The target was the peptidyl-prolyl cis-trans isomerase FKBP15-1 from Arabidopsis thaliana.

Target sequence: KKSGDVTELQIGVKYKPQKCDLQAHKGDKIKVHYRGKLTDGTVFDSSFERGDPIEFELGTGQVIPGWDQGLLGACVGEKRKLKIPSKLGYGDNGSPPKIPGGATLIFDTELVAVNGEPSSEAKSKNEL

Starting binder: QDFSKLSPEEKKELARRYYYVARRLEEAGAKTAGDQLDLATAYVHLVELAGDREAKRKGRVLIEKLLAEYPMVAAYNLRVLEAN

Here is the predicted structure of the unmutated complex.
Amino acid sequence: KKSGDVTELQIGVKYKPQKCDLQAHKGDKIKVHYRGKLTDGTVFDSSFERGDPIEFELGTGQVIPGWDQGLLGACVGEKRKLKIPSKLGYGDNGSPPKIPGGATLIFDTELVAVNGEPSSEAKSKNEL
Amino acid sequence: QDFSKLSPEEKKELARRYYYVARRLEEAGAKTAGDQLDLATAYVHLVELAGDREAKRKGRVLIEKLLAEYPMVAAYNLRVLEAN
């Protein structure tokens, strides 16, 4: 068994802001920074390389199920590591050329905004 | 979304709403990734609700473009289009 493979979604909270004023719910338009890796460490995508977080409607099937499930309830500013089994990612087919079939996906994520609103920590820094 | 429980009349009314959504997004140009995802979603729903062949064509083109830029996006949606 490969040490990096998972059979169920694993959600690791790496940072949670002191105040959770805004949480992502199903149907919210959210902005997420991410770095996606395979279990061998290969980075297949990063929003940092494009310079902008991705915006999408949470929980409605615009993205892979591992994201729709793994980002529910996150506070704006929260950082989550998602380990996504292939059944909640790209399945047996993968997404060639970058993601082979059967791949476990690892995403480092940061929730930047919910419905256009950034975290309270970001707002506080900008005000002073 | 599960449309299988809808009557033919309910499907028709919902399809009209997605036709309106698609038209508005097309007129605005769907410039952000979020707008493009919303437009792609509308096209997929129009295929599911009404079997709309033009929505299938437009949806496939848009989803393939989105997947090239955002690999976590839309693989599900392309398979829905292929099934119909």
């Amino acid at each position: 068994k490969k040490s990096g493979d998972v059979t169920e979604l694993q959600i690791g909270v790496k940072y949670k802001p002191q105040k959770c004023d805004l949480q992502a719910h199903k149907g919210d338009k959210i902005k997420v920074h991410y770095r996606g890796k395979l279990t061998d460490g290969t980075v297949f995508d990063s929003s940092f390389e494009r310079g902008d977080p991705i915006e999408f409607e949470l929980g409605t099937g615009q993205v892979i199920p591992g994201w729709d499930q793994g980002l529910l309830g996150a506070c704006v500013g929260e950082k989550r590591k998602l380990k996504i089994p292939s059944k909640l990612g790209y399945g047996d087919n993968g997404s060639p050329p970058k993601i082979p079939g059967g791949a476990t996906l690892i995403f480092d994520t940061e929730l930047v905004a919910v419905n256009g609103e950034p975290s309270s920590e970001a707002k506080s820094k900008n005000e002073l | 979304q599960d449309f299988s429980k809808l009557s033919p009349e309910e499907k028709k009314e919902l399809a009209r709403r997605y036709y309106y959504v698609a038209r508005r997004l097309e007129e605005a140009g769907a410039k952000t990734a979020g707008d493009q995802l919303d437009l792609a979603t509308a096209y997929v729903h129009l295929v599911e609700l009404a079997g709309d062949r033009e929505a299938k064509r437009k949806g496939r083109v848009l989803i393939e473009k989105l997947l090239a830029e955002y690999p976590m996006v839309a693989a599900y949606n392309l398979r829905v289009l292929e099934a119909n």

All structures and effects on binding described here were computed predictions, not laboratory measurements.

Mutant G34E/T41K/Y70W diminished predicted binding relative to the starting design, which remained the baseline. In the binder's second helix, Gly34 had grazed target Lys29 and Glu55, and Thr41 had hydrogen-bonded to target Gln62. Binder loop residue Tyr70 had rested on target Ile54. All three replacements added bulk, so crowding was plausible, but the mutant could not be placed reliably enough to tell.

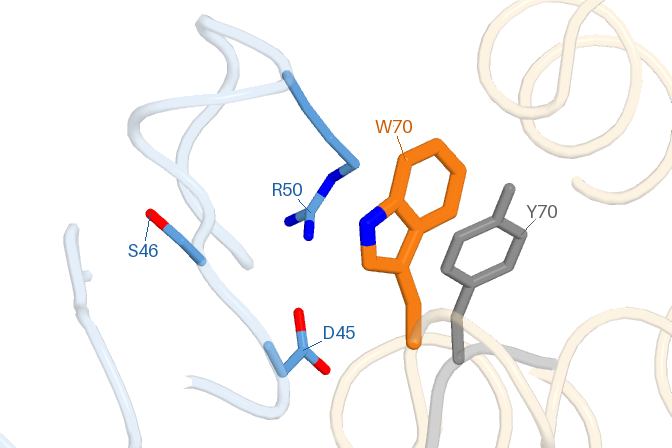
Y70W near target Asp45, Ser46 and Arg50, with the old binder overlaid on the new pose, the old side chain gray, the new one orange and target residues blue. Here and below, any dashes link polar atoms that lie close in one sampled model; the text follows the consensus of the predictions, so the two can differ.

Given G34A/T41L/M72V, the binder was predicted to bind far worse. Its loop residue Met72 had occupied a hydrophobic pocket formed by target Tyr34, Val63 and Trp67. Valine has a shorter reach, and leucine lacks the hydroxyl that binder Thr41 had offered target Gln62. Either could have mattered, though no dependable complex emerged.

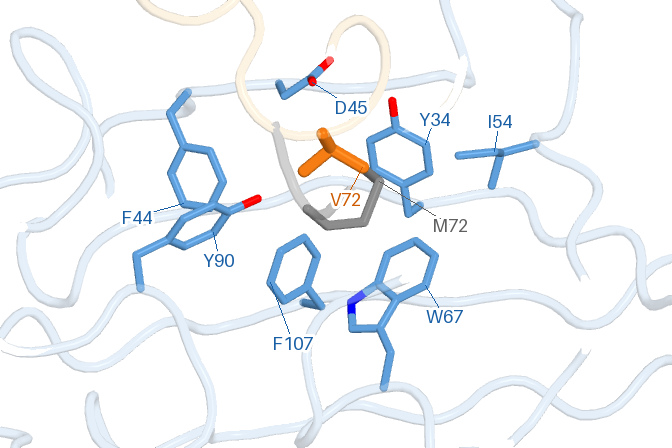
M72V among target Tyr34, Trp67, Tyr90 and Phe107.

For the M72P/V73M/A83E variant, expected binding was weaker than the baseline's. The main chain of binder Met72 had hydrogen-bonded to that of target Ile64 and, along with binder Val73, to target Tyr90. Binder Ala83 had no lasting contact. The new pose was uncertain, but proline may have strained the loop and underfilled the pocket.

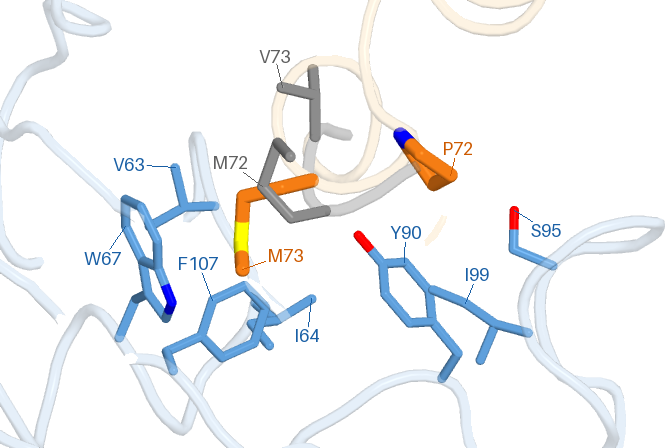
M72P/V73M near target Ile64, Trp67 and Tyr90, with the old binder overlaid on the new pose.

Swapping in P71Q/M72I/N77M gave a far stronger predicted binder, which became the baseline. Binder Gln71 kept proline's contacts with target Phe44, Asp45 and Tyr90, reached target Lys98 and Ile99, and added a main-chain hydrogen bond to Asp45, presumably through the NH that proline lacks. Binder Ile72 retained its main-chain bonds and its packing against target Tyr34 and Trp67, exchanging Val63 for Phe107. In the binder's fourth helix, Met77 gave up asparagine's hydrogen bond to target Gly61 and made only light contact. The loop thus seemed the likelier source of the gain, although no replacement was isolated.

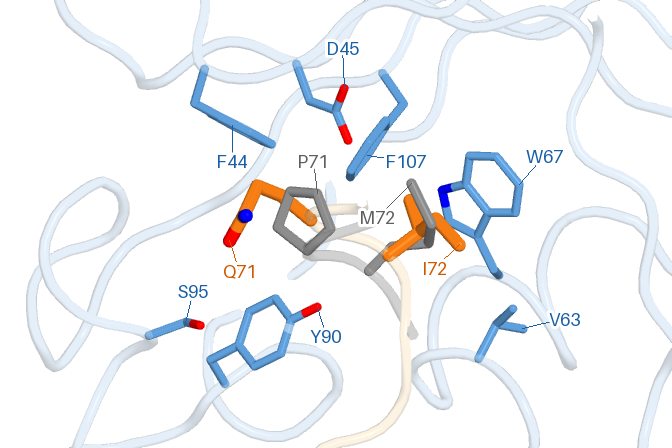
P71Q/M72I with target Phe44, Asp45, Trp67, Tyr90 and Phe107.

T32K/D38Y/E69R/I72Y: predicted binding deteriorated sharply against the baseline. Binder Thr32 and Glu69 had only brushed the target, but Asp38, in the second helix, had formed a salt bridge with target Lys29 and a hydrogen bond with target Gln62. One tyrosine removed that charge, and the other may have been too large for the pocket around binder Ile72. Without a trustworthy pose, both explanations stayed tentative.

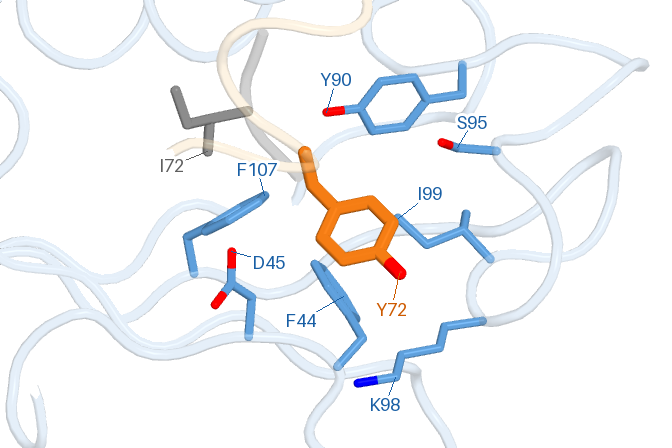
I72Y near target Phe44, Tyr90 and Phe107.

Mutant R24Q/A28G/A74S slightly enhanced predicted binding, and all three replacements were carried forward. Positions 24 and 28, in the binder's first helix, made no persistent target contact before or after. In the loop, binder Ser74 behaved like alanine, pairing its main chain with that of target Gln62 and leaning on target Val63. The contacts did not explain the small gain.

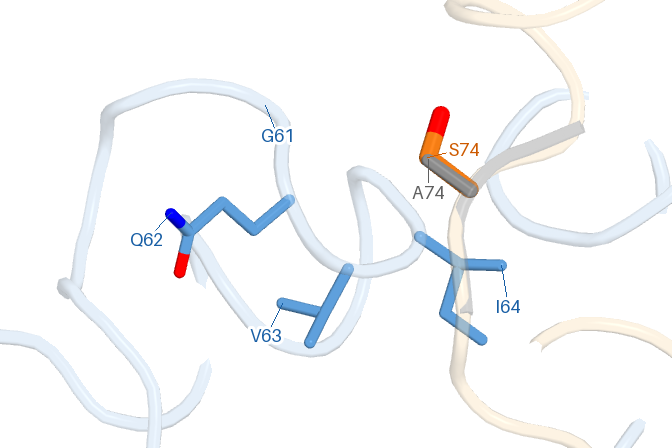
A74S beside target Gly61, Gln62, Val63 and Ile64.

Given T41Y/Q71H/M77T, the binder was expected to bind worse. Its Tyr41 lost threonine's hydrogen bond to target Gln62, instead lying against target Thr60 and bonding to its backbone. Binder His71 preserved glutamine's packing partners and the bond to target Asp45, but lost the main-chain bond to target Tyr90. Binder Thr77 merely skimmed target Gly61. The new contacts apparently did not make up for those surrendered.

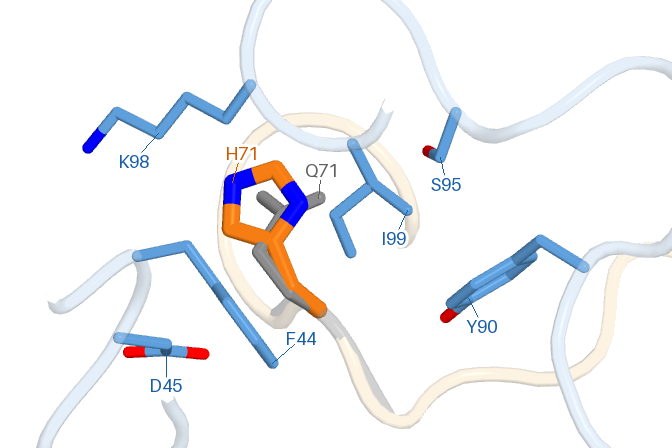
Q71H among target Phe44, Asp45, Tyr90, Lys98 and Ile99.

For the D38Y/I72M/M77H variant, computed binding was far weaker than the baseline's, with no reliable placement. Binder Met77 had contributed little contact, and methionine at 72 had already fitted the pocket in the starting design. That cast suspicion on losing the binder Asp38 salt bridge to target Lys29, though giving up isoleucine could also have been costly.

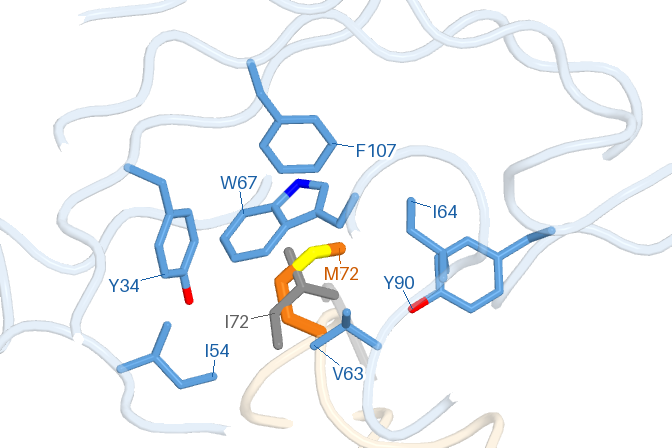
I72M with target Tyr34, Val63, Trp67 and Phe107.

Swapping in D38E/L67F/Q71P left a much weaker predicted binder whose position was unresolved. Glutamate kept the charge of binder Asp38 but lengthened its reach, while phenylalanine enlarged a third-helix residue that had grazed target Tyr90 and Ser95. Proline removed the binder's backbone NH at 71, plausibly sacrificing the bond to target Asp45.

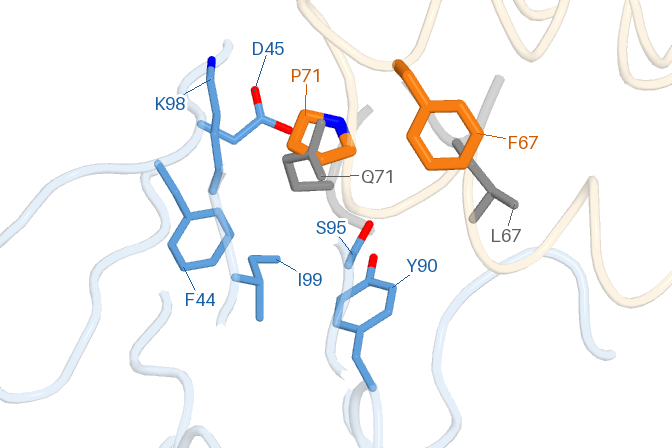
L67F/Q71P near target Phe44, Asp45, Tyr90 and Ser95.

G34Y/L37N/I72L/M77Y: modelled binding fell far below the baseline's. Leu37, in the binder's second helix, had nestled against target Phe56 and Gln62, and polar asparagine was probably a poor partner for that aromatic ring. The tyrosines added bulk at lightly contacting sites, and leucine altered the branching at binder position 72. No credible pose was available to separate these effects.

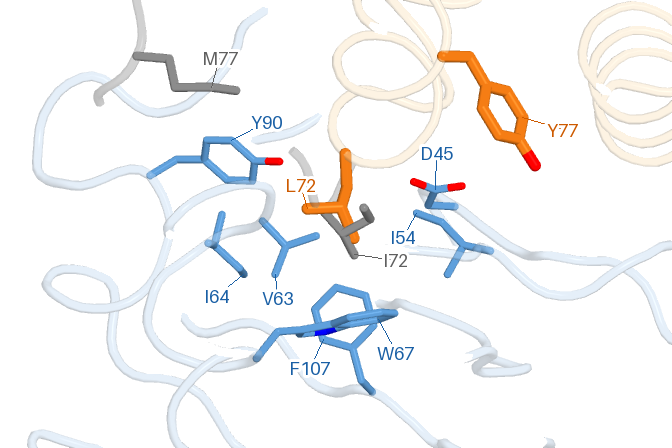
I72L/M77Y with target Val63, Ile64, Trp67 and Tyr90.

Mutant R53Q/E64K/A75T/V80E enhanced predicted binding a little and became the baseline. In the binder's fourth helix, Thr75 settled against target Tyr90, which the smaller alanine had scarcely reached. Binder positions 53 and 64 in the third helix, and 80 in the fourth, remained without stable target contacts. Fuller packing against the tyrosine was a reasonable explanation, but the accompanying charge changes could have contributed.

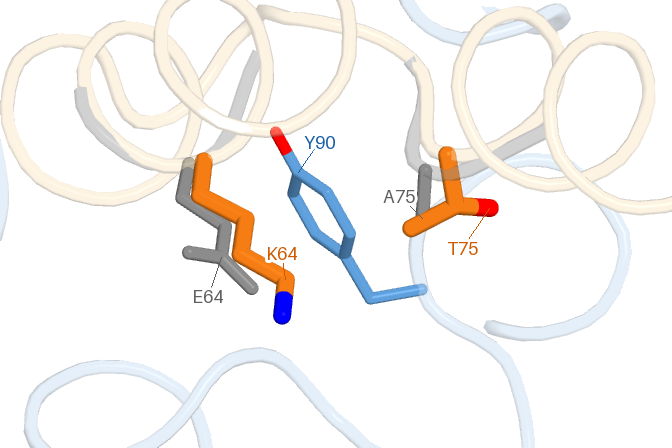
E64K/A75T with target Tyr90.

Given L37V/I72W/V73I, the binder was predicted to bind much worse. Its Trp72 entered the pocket, kept the main-chain bonds and even hydrogen-bonded to target Tyr34, gaining target Ile54 and Val63 while losing Phe107. Binder Ile73 kept the backbone bond to target Tyr90. However, the shorter binder Val37 lost target Phe56, and binder positions 37 and 38 both lost hydrogen bonds to target Gln62. Extra loop contacts seemed unable to offset a loosened second helix.

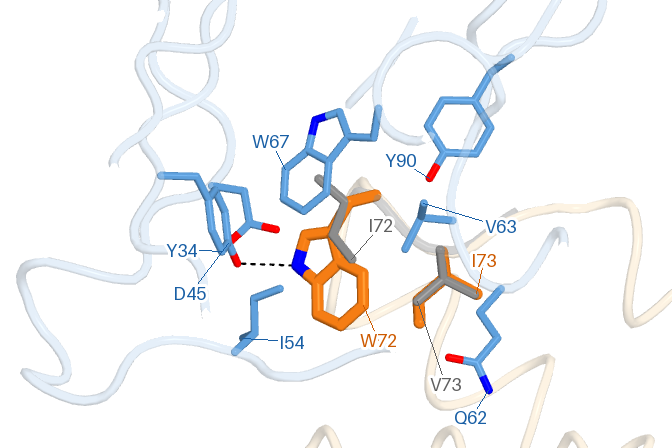
I72W/V73I among target Tyr34, Ile54, Val63, Trp67 and Tyr90.

For the L37Y/Q71H/I72F/S74V variant, expected binding was far weaker than the baseline's. Rings replaced the binder side chains that had met target Phe56, Phe44 and Trp67, respectively, and a branched valine replaced the serine beside target Val63. Overfilling was a plausible cause, though the complex was too uncertain to show it.

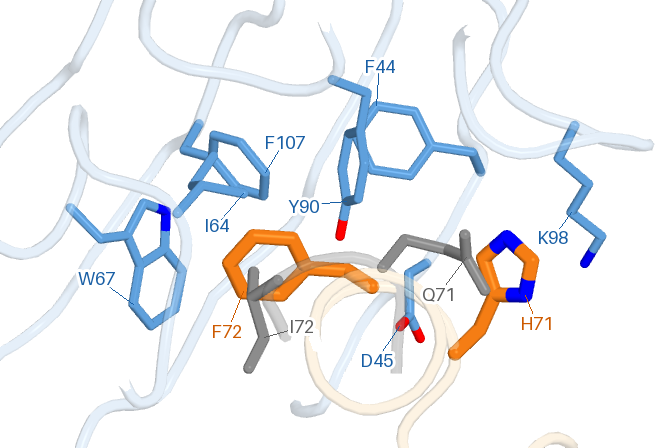
Q71H/I72F near target Phe44, Asp45, Trp67 and Phe107.

Swapping in K5D/Q71P/L81A produced a far weaker predicted binder. Binder positions 5 and 81 had no sustained target contact in either form, so this came close to testing position 71 alone. Binder Pro71 still met target Phe44, Asp45 and Tyr90, but lost Lys98, Ile99 and the main-chain bond to Asp45. Neighbouring binder Ile72 also shifted its contacts, losing target Tyr34. This suggested that glutamine both bound the pocket's rim and helped seat the loop.

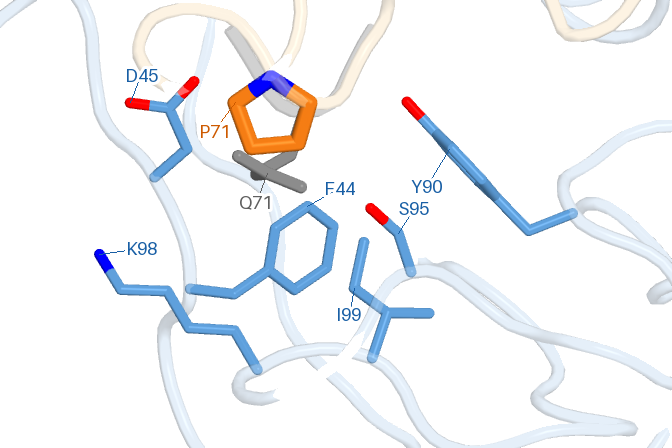
Q71P with target Phe44, Asp45, Lys98 and Ile99.

G34S/D38E/A68Y: predicted binding deteriorated relative to the baseline. Binder Ser34 gained hydrogen bonds to the backbone of target Pro53 and Glu55, and Tyr68, in the binder's third helix, reached target Pro97. Binder Glu38 kept the salt bridge to target Lys29 but lost the bond to Gln62, and now lay near the like charge of target Glu55 instead of Glu57. Binder Leu37 left target Phe56 and Gln62 for Ile54. The second helix appeared to have slipped into a less favorable position.

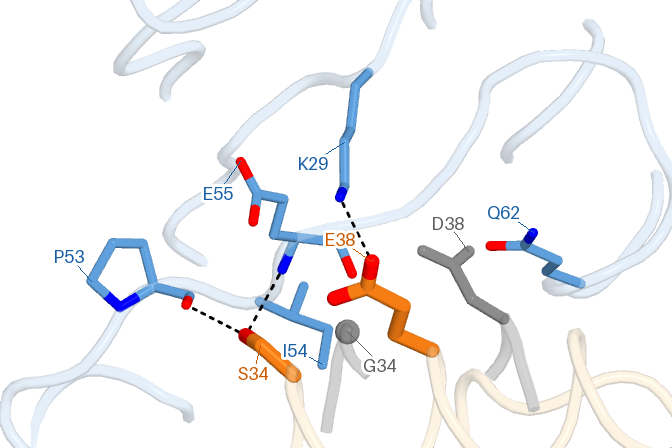
G34S/D38E beside target Lys29, Pro53, Glu55 and Gln62.

Mutant A33N/G34Y/L37M/T75M greatly diminished predicted binding and gave no convincing pose. Binder Ala33 and Gly34 had just touched the target strand around Glu55, where larger residues may have lacked room. Flexible methionines may also have reproduced poorly the fit of binder Leu37 against target Phe56 and binder Thr75 against target Tyr90.

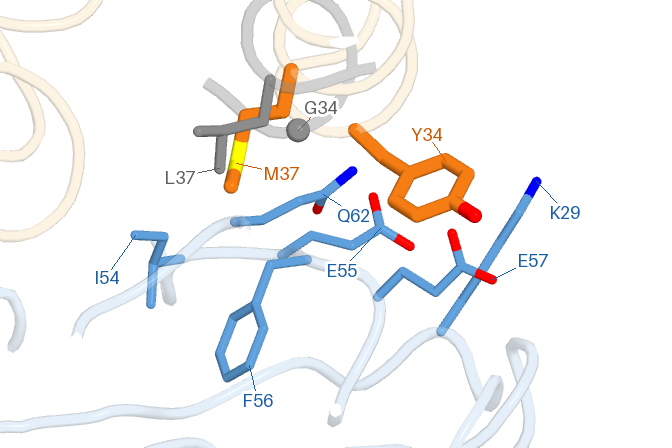
G34Y/L37M near target Lys29, Glu55, Phe56 and Gln62.

Given K5G/A68E/Q71P/Y76K, the binder was expected to bind far worse. Its positions 5 and 68 still made no steady contact, and 76 remained peripheral. Binder Pro71 reached target Ile99 this time, but again lacked the contact with target Lys98 and the hydrogen bond to Asp45. Binder Leu37 and Asp38 also lost their bonds to target Gln62. The recurring losses pointed to proline as a likely cause.

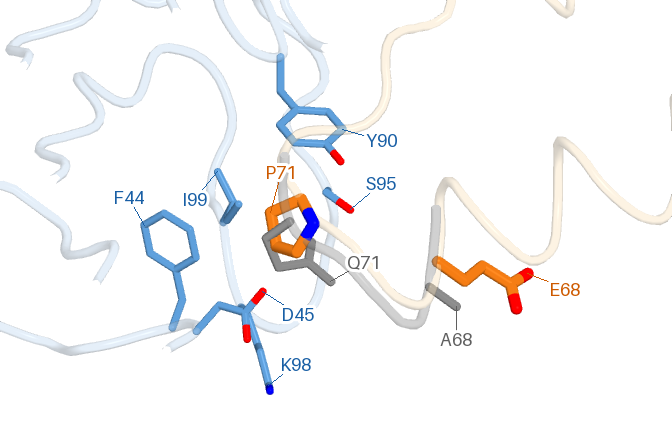
A68E/Q71P with target Phe44, Asp45, Tyr90, Lys98 and Ile99.

The best design overall combined P71Q/M72I/N77M, R24Q/A28G/A74S and R53Q/E64K/A75T/V80E. It was predicted to bind far better than the start, with a confidently modelled interface.

Final binder: QDFSKLSPEEKKELARRYYYVARQLEEGGAKTAGDQLDLATAYVHLVELAGDQEAKRKGRVLIKKLLAEYQIVSTYMLRELEAN

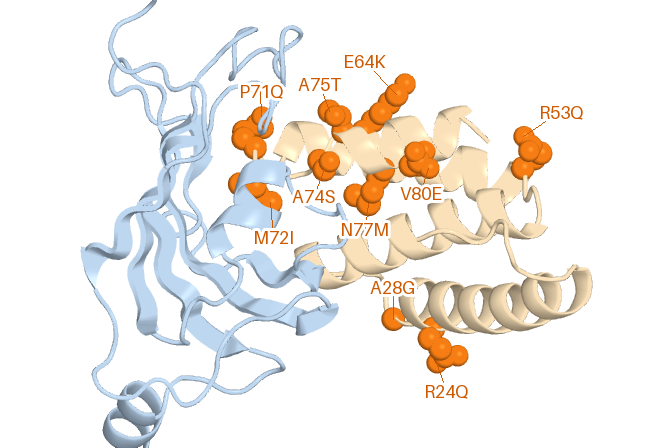
The final complex, with the target pale blue, the binder pale orange and side chains that differ from the start as orange spheres.

The predictions favored a binder loop whose main chain hydrogen-bonded to target Asp45, Gln62, Ile64 and Tyr90. At binder position 71 they preferred glutamine, with a free backbone NH and enough reach for target Lys98 and Ile99. At 72 they preferred a compact hydrophobic isoleucine against target Tyr34, Trp67 and Phe107. Around these, the best binder had Tyr70 on target Arg50 and Ile54, a small residue at 74, and threonine at 75 against target Tyr90. Its second helix supplied the other anchor, with hydrophobic Leu37 on target Phe56, short acidic Asp38 paired with target Lys29, and both joining binder Thr41 in hydrogen bonds to target Gln62.

The predictions disfavored mutants with proline at binder position 71, aromatic rings at 72, anything larger than glycine at 34, or replacements at 37, 38 and 41, although replacements always came in groups and each individual preference remained an inference. They also argued against gaining peripheral contacts at the expense of the second helix's hold on target Gln62.